Design review of a minibinder against a tyrosine-type recombinase/integrase

Target, a tyrosine-type recombinase/integrase or one domain of it: MTLVLPKRPQRIPELLTRQEVTRLLSAVSNPTHQALLSIIYGCGLRVSEAVALRVKDVDGERHLLRIDQGKGAKDRMVPLAPGLLQVLRQYWRVRRPMPWLFPSDLLPDRHLQISTPQKVYHQAKSASGIQKSGGIHALRHAYATHQLAQGVPLHELQQLLGHSDLRSTQRYLHWLPGVTPQNRGPVDLIAGLGGG

Starting binder, 82 residues: ESLEEEIEKLMDEQMEAFQKAKEEGDPEDPEQELIDIFLFFFYLFDIARDIEERRERGDDDDDDDDLEELREWIRATRRRRQ

Modelled complex:
């Protein structure tokens, strides 16, 4: 008996290819928005996590990004690959934001509202000719599947996505044979977009 | 019952079905099938968390329709397997 393949809810996004991500990010002209969408894909962030980033959360010396996971939860550290770091450095030259990495244009002492990158994503998707369904979390979905395709093991991906606290996945993760105790680190997806 | 708890029950049911299929010699690549199951549930948990987070902030009222659509999908999926 094979697994039942249920009809997907409207909210489960279709997979974006690397070429589609390249076109989508290239279609964003506002440098704050372009950097924001780039970090969502490059680090696999939820949109709520990305808009709330502060400049101090970027550790360029250690190549790490600190993600605040909310009340009672420990922060998670995500590797900040060199290609994405270069995007952030170019953004810094243009904007010089503080204290929020992605400030609102209208209220610069506040970060962008979640609705802004959602709208920017839909506009960029339309401009890129992408007909696939789904919203901005398609970028995080693409991060996950593209990292697996490059050989990142599932237990490491679970940590990168901030799913280590889910009891059901912890219960079944050990069913995967050959899991190493050491992380390999995620692949630099942003560097791969520009030249392969 | 929260949406996350309903998804956890669905994952338990999916894993039971996976084990029965594996004992019968299905699927051809059980390691890859297990990976595919994890990816599917990663997504459901993410979507459920995003919907609940938006509802708690009061961003818009269409979040209630989205939450109910996902719950109905979960319940329908569980009925098919029972």
């Amino acid at each position: 008996m094979t697994l039942v393949l249920p009809k997907r809810p409207q909210r489960i996004p279709e997979l974006l290819t690397r070429q589609e991500v390249t076109r989508l990010l290239s279609a964003v002209s506002n440098p704050t928005h372009q950097a924001l969408l780039s970090i969502i894909y490059g680090c696999g962030l939820r949109v709520s996590e990305a808009v709330a980033l502060r400049v101090k959360d970027v550790d360029g010396e250690r190549h790490l990004l600190r993600i605040d996971q909310g009340k009672g939860a420990k922060d998670r550290m995500v590797p900040l690959a060199p290609g994405l770091l270069q995007v952030l450095r170019q953004y810094w030259r243009v904007r010089r934001p503080m204290p929020w990495l992605f400030p609102s244009d209208l209220l610069p002492d506040r970060h962008l509202q979640i609705s802004t990158p959602q709208k920017v994503y839909h506009q960029a998707k339309s401009a890129s000719g992408i007909q696939k369904s789904g919203g901005i979390h398609a970028l995080r979905h693409a991060y996950a599947t593209h990292q697996l395709a490059q050989g990142v093991p599932l237990h490491e991906l679970q940590q990168l996505l901030g799913h280590s606290d889910l009891r059901s996945t912890q219960r079944y993760l050990h069913w995967l044979p050959g899991v190493t105790p050491q992380n390999r680190g995620p692949v630099d997806l942003i560097a791969g977009l520009g030249g392969g | 019952e929260s949406l996350e708890e309903e998804i956890e029950k669905l994952m338990d049911e999916q894993m039971e079905a996976f084990q029965k299929a594996k004992e019968e010699g299905d699927p051809e690549d059980p390691e890859q099938e297990l990976i595919d199951i994890f990816l599917f549930f990663f997504y459901l948990f993410d979507i459920a968390r995003d919907i609940e987070e938006r509802r708690e902030r009061g961003d818009d009222d269409d979040d209630d329709d989205d939450l109910e659509e996902l719950r109905e999908w979960i319940r329908a999926t569980r009925r098919r397997r029972q």

The three-helix binder met the target mainly through its first two helices. Binder Met15, Leu34 and Phe38 covered a hydrophobic patch around target Tyr172, Trp175 and Leu176. Further along the second helix, binder Phe42, Asp46 and Glu53 faced a more polar stretch that included target Gln158, His163, Arg140 and Arg46. Nothing was measured at the bench; every structure and outcome here came from a prediction model. Each trial altered the working design, meaning the best sequence up to that point.

Trial 1 combined Glu8Asp and Phe42Tyr. Binder Glu8, in the first helix, had grazed target Arg167 and Ser168, while Phe42 had rested against target Gln158, His163 and Thr169. When the pair was tried, binding dropped, per the model, and it was set aside. The binder shifted, with Asp8 forming a hydrogen bond to target Ser168 and a salt bridge to Arg171, and Tyr42 lying against target Ala144, Leu161 and His163. Binder Met11 and Phe18 lost their packing. The longer tyrosine may have fitted poorly, but neither mutation was tested alone.

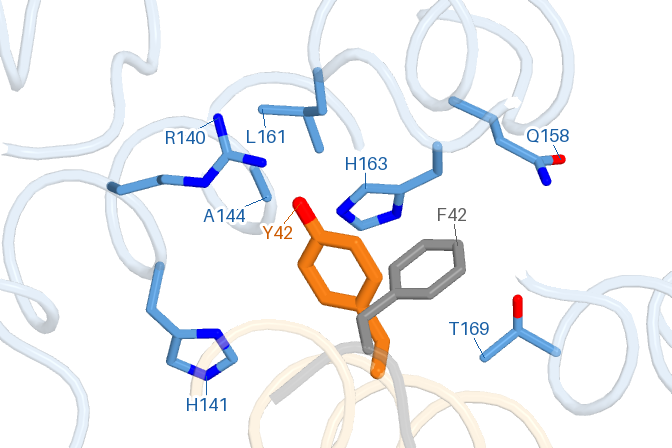
Phe42Tyr, with the old side chain in gray, the new one in orange, and target residues including Gln158, Leu161 and His163 in blue. The close-ups each come from a single predicted structure, whose polar contacts are dashed; a bond that most other predictions lack is treated as absent in the text.

Trial 2 paired Phe18Ile in the first helix with Leu39Val in the second. The old side chains had touched target Trp175 and Leu148, respectively. With both mutations present, the binder's hold was predicted to loosen greatly, and they were dropped. The model could not place the variant reliably. Both replacements are smaller and branch at the beta carbon, which helices tend to disfavor, so packing or helix stability may have suffered.

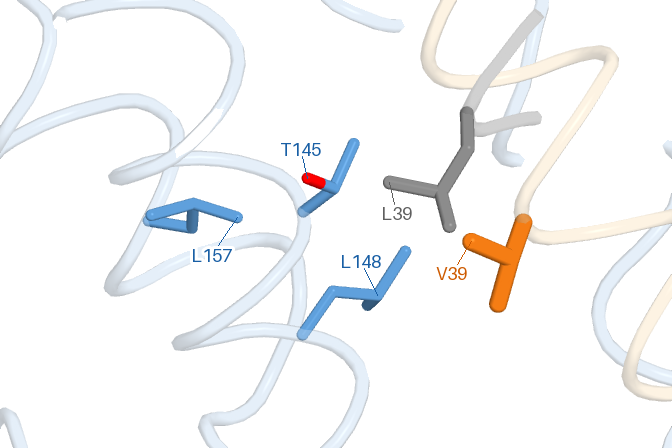
Leu39Val beside target Thr145, Leu148 and Leu157.

Trial 3 made Leu44Glu and Asp46Glu in the second helix. Binder Leu44 had only brushed target Ile12, whereas Asp46 had formed a salt bridge with target Arg140 and a hydrogen bond with His163. Introducing the two glutamates lowered predicted binding, and neither was kept. No dependable pose emerged. The extra methylene at position 46 might have misplaced the carboxylate, or a charge might have been unwelcome in place of the hydrophobic leucine.

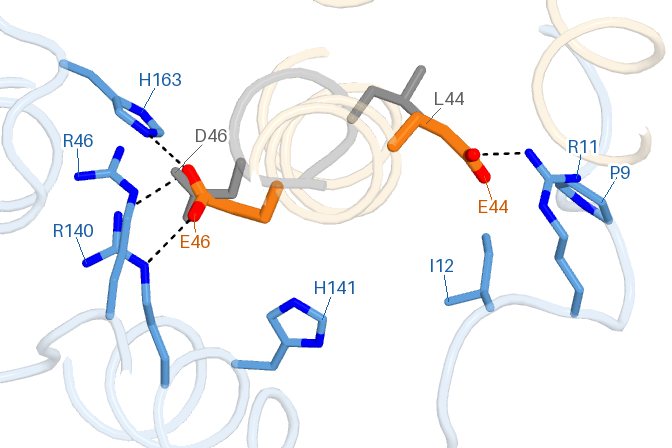
Asp46Glu and Leu44Glu with target residues including Ile12, Arg140 and His163.

Trial 4 tested Phe18Tyr, where the binder's ring had leaned on target Trp175. In the model, this rendered the binder about as sticky as before, and the working design stood. Tyr18 kept the tryptophan contact, and elsewhere binder Phe40 reached target Leu5 and binder Glu69 paired with target Arg11. The retained aromatic ring probably did the same job, with the hydroxyl adding little.

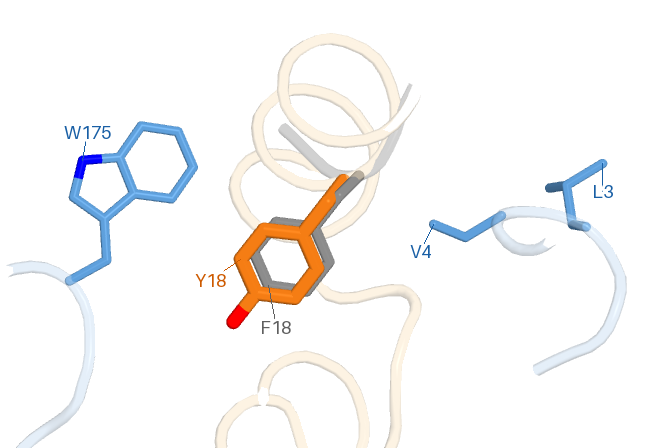
Phe18Tyr with target Leu3, Val4 and Trp175.

Trial 5 made Gln19Tyr at the next binder position, which had also lain against target Trp175. The sequence containing it was predicted to bind with roughly unchanged tightness and was not adopted. Tyr19 still met Trp175, while the pose moved and binder Arg49 came away from target Leu166. Another ring beside the tryptophan apparently offered no net advantage.

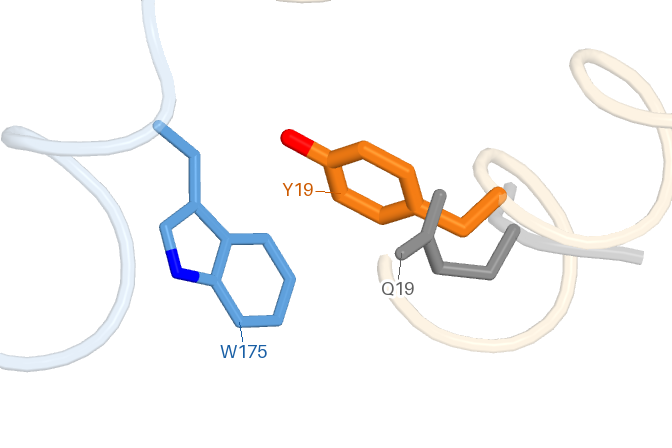
Gln19Tyr next to target Trp175.

Trial 6 brought together Asp12Glu, Ile35Tyr and Ile37Val. Binder Asp12, in the first helix, had hydrogen-bonded to target Tyr172. In the second, Ile35 had skimmed target Leu148, Leu154 and Leu176, and Ile37 had no consistent partner. Relative to the working design, the set sharply weakened the modelled association and was discarded. The variant's placement was too uncertain to read. Crowding by the bulky tyrosine or a disturbed hydrogen bond at position 12 could be responsible.

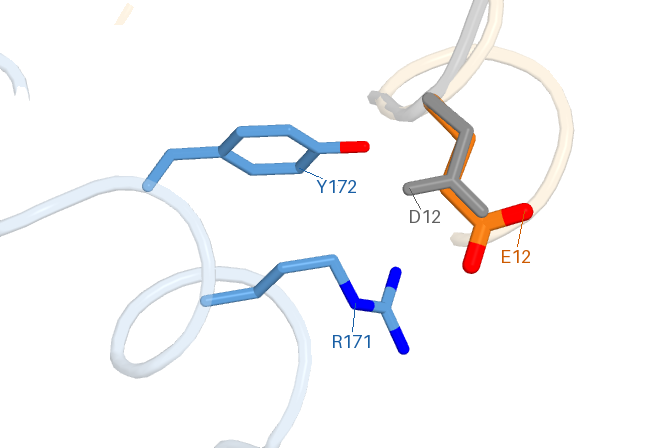
Asp12Glu near target Arg171 and Tyr172, with the variant laid onto the earlier design's pose.

Trial 7 was Asp66Asn, at a third-helix position with no lasting contact to the target. When it was tried, computed binding held about steady, and the aspartate stayed. Asn66 found no partner either, although binder Glu8 gained a hydrogen bond to target Ser168 and binder Glu56 a salt bridge to target Lys71. In this pose, the charge at position 66 seemed to matter little.

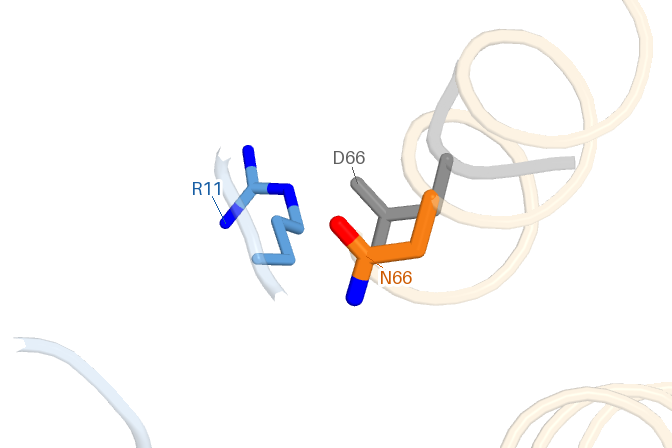
Asp66Asn with target Arg11.

Trial 8 made Leu34Asn in the second helix, where the leucine had nestled against target Trp175 and Leu176. With asparagine there, the binder's hold was expected to loosen, so the leucine was retained. The model settled on no trustworthy arrangement. A short polar amide would probably cover this hydrophobic patch poorly and pay a price for leaving water.

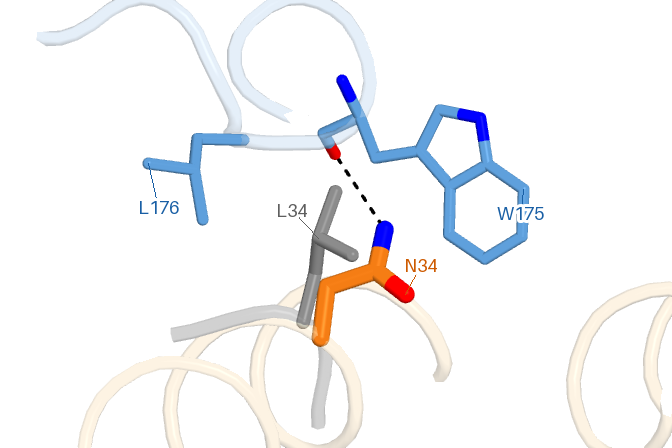
Leu34Asn beside target Trp175 and Leu176.

Trial 9 tested Asp46Tyr, replacing the binder carboxylate that had engaged target Arg140 and His163. Introducing it lowered predicted binding steeply, and it was rejected. New contacts could not be assigned with confidence. Tyrosine cannot supply the same salt bridge and needs much more room. Together with trial 3, this suggested a preference for a short acidic side chain.

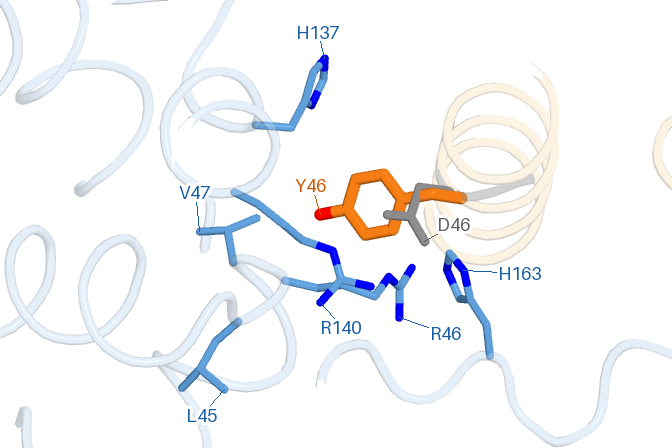
Asp46Tyr among target Arg46, His137, Arg140 and His163, with the variant laid onto the earlier design's pose.

Trial 10 combined Glu33Leu and Trp73Ile. Binder Glu33, in the second helix, had made no regular contact, and Trp73, in the third, had sat against target Pro9. The pair left the modelled binder scarcely more or less sticky and was not carried forward. Ile73 lost touch with the target, but Leu33 took up Pro9, and binder Phe45 reached target Thr169. One hydrophobic contact may have offset the loss of another.

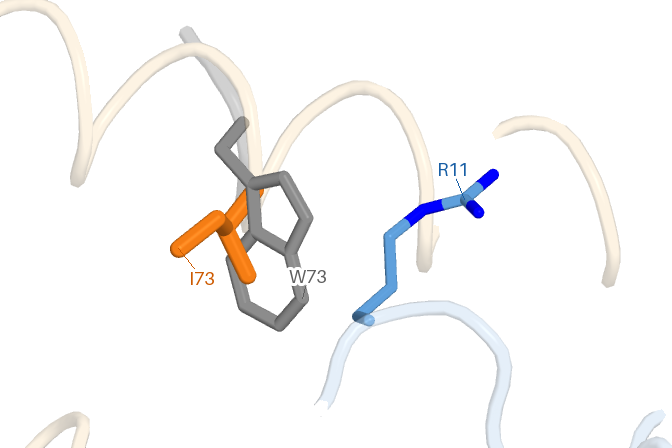
Trp73Ile near target Arg11, with the old binder laid onto the new pose.

Trial 11 changed a residue in each helix through Glu4Gln, Glu31Asn and Arg81Lys. The old contacts had all been glancing: Glu4 with target Leu166, Glu31 with target Leu176 and Pro177, and Arg81 with target Val4. The sequence containing these mutations was predicted to bind more tightly and became the working design. Gln4 remained marginal and Lys81 had no stable partner, but Asn31 settled against target Pro177. As the pose adjusted, binder Ile35 met target Leu176 and binder Asp50 formed a salt bridge with target Arg46. This reseating may explain the gain, which cannot be assigned to any one mutation.

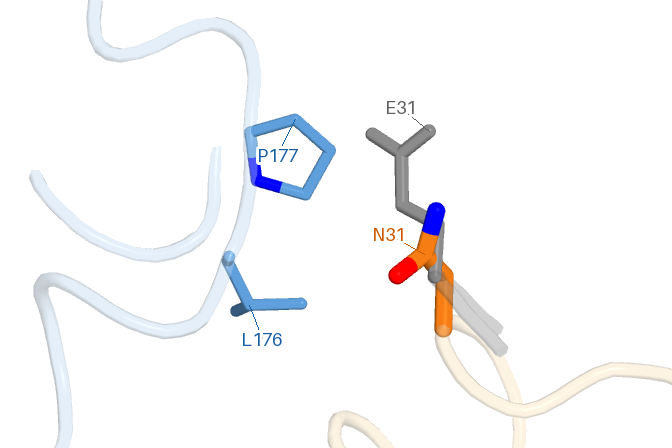
Glu31Asn beside target Leu176 and Pro177.

Trial 12 made Ile7Val, at a first-helix position without a persistent target contact. Relative to the working design, it strengthened the predicted association and was carried forward. Val7 did not engage the target either, so the contacts do not explain the result.

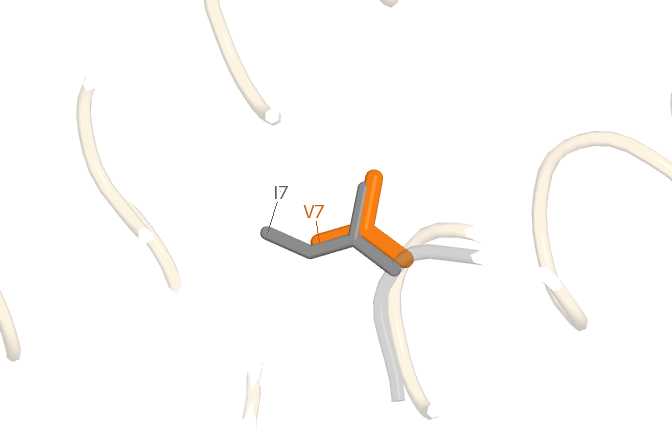
Ile7Val, with no target residue close enough to be drawn.

Trial 13 paired Met11Phe with Phe42Gln. Binder Met11, in the first helix, had touched target Ser168, and Phe42 had been lying against target Leu154, Gln158, Leu161, His163 and Thr169. When these were tried, binding rose, per the model, and both joined the working design. Phe11 contacted target Ser168 and Tyr172, while Gln42 hydrogen-bonded to target Gln158, His163 and Thr169. The binder moved again, bringing its Gln14 onto target Pro9 and Gln10 and giving up some packing by its Phe18, Ile35 and Phe38. The amide plausibly satisfied polar groups that a phenyl ring could only cover, and Phe11 may have extended the aromatic packing, but their contributions were not separated.

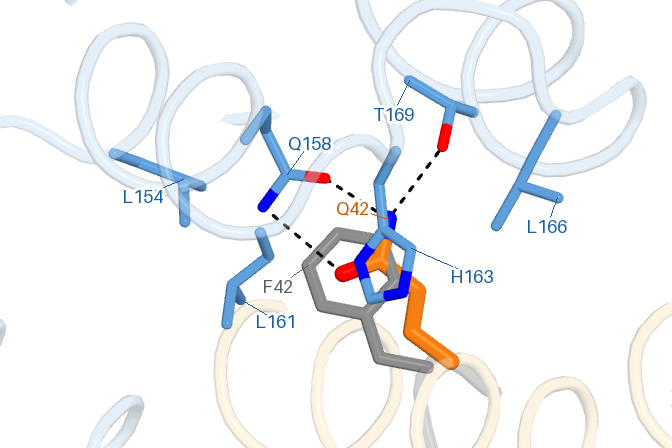
Phe42Gln with target residues including Gln158, His163 and Thr169.

Trial 14 made Asp60Leu, Asp66Asn and Trp73Tyr. Binder Asp60, in a loop, had no settled contact. Asp66 by now hydrogen-bonded to the backbone of target Gly135, Ile136 and His137, and Trp73 lay against target Gln10, Ile12 and Pro13. With these mutations present, the predicted hold loosened greatly, and the working design was left as it was. Leu60 stayed unengaged, Asn66 kept only the bond to target Gly135, and Tyr73 moved to target Leu3. The pose changed, and binder Gln14 lost target Pro9 and Gln10. Either third-helix mutation could have been responsible.

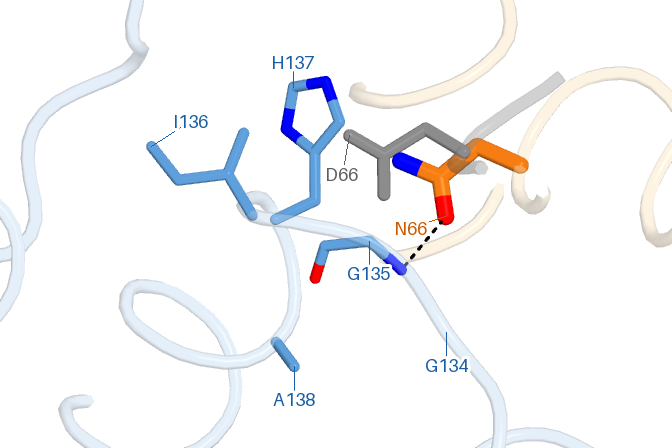
Asp66Asn beside target Gly134, Gly135, Ile136, His137 and Ala138.

Trial 15 applied Asp66Asn alone to the same aspartate, which had been bonded to the target backbone from Gly135 to His137. Introducing it lowered computed binding by a large margin, and it was not kept. Asn66 merely grazed target Gln118, the binder shifted, and its Gln14 again lost those partners. The carboxylate probably accepted hydrogen bonds from backbone NH groups at the start of a target helix, a role a neutral amide fills less well. The same mutation had been about neutral in trial 7, presumably because Asp66 was not yet engaged there.

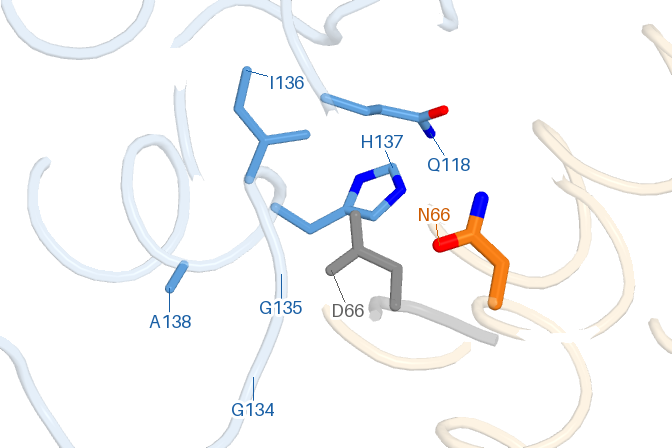
Asp66Asn with target Gln118 and the stretch from Gly134 to Ala138.

The best design overall was the one from trial 13: ESLQEEVEKLFDEQMEAFQKAKEEGDPEDPNQELIDIFLFFQYLFDIARDIEERRERGDDDDDDDDLEELREWIRATRRRKQ

It carried Glu4Gln, Ile7Val, Met11Phe, Glu31Asn, Phe42Gln and Arg81Lys. It was predicted to bind far better than the starting binder, and its interface was modelled with confidence.

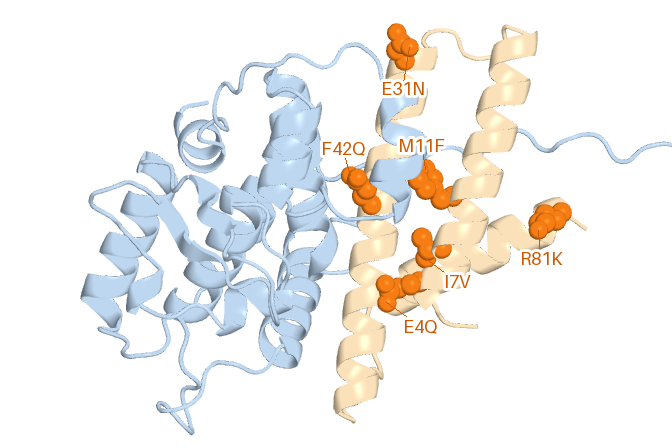
The whole final complex, with the target in pale blue, the binder in pale orange, and side chains that differ from the start as orange spheres.

Overall, the predictions favored hydrophobic cover for target Tyr172, Trp175 and Leu176, supplied by binder Phe11, Met15, Leu34 and Phe38, with binder Phe40 and Trp73 against target Ile12 and Pro13. The polar part of the site favored matching polar groups: binder Gln42 among target Gln158, His163 and Thr169, binder Asp46 at target Arg140, binder Asp50 and Glu53 at target Arg46, and binder Asp66 on the target backbone from Gly135 to His137. Single mutations supported Leu34, Asp46 and Asp66 most directly, while the case for the others rested on contacts or combined changes.

The predictions tolerated tyrosine at binder positions 18 and 19 without rewarding it. They argued against a small polar residue at 34, a bulky neutral one at 46, and loss of the charge at 66 once that residue had reached the target. Less conclusively, they disfavored tyrosine at 35 or 42 and smaller beta-branched residues at 18 and 39.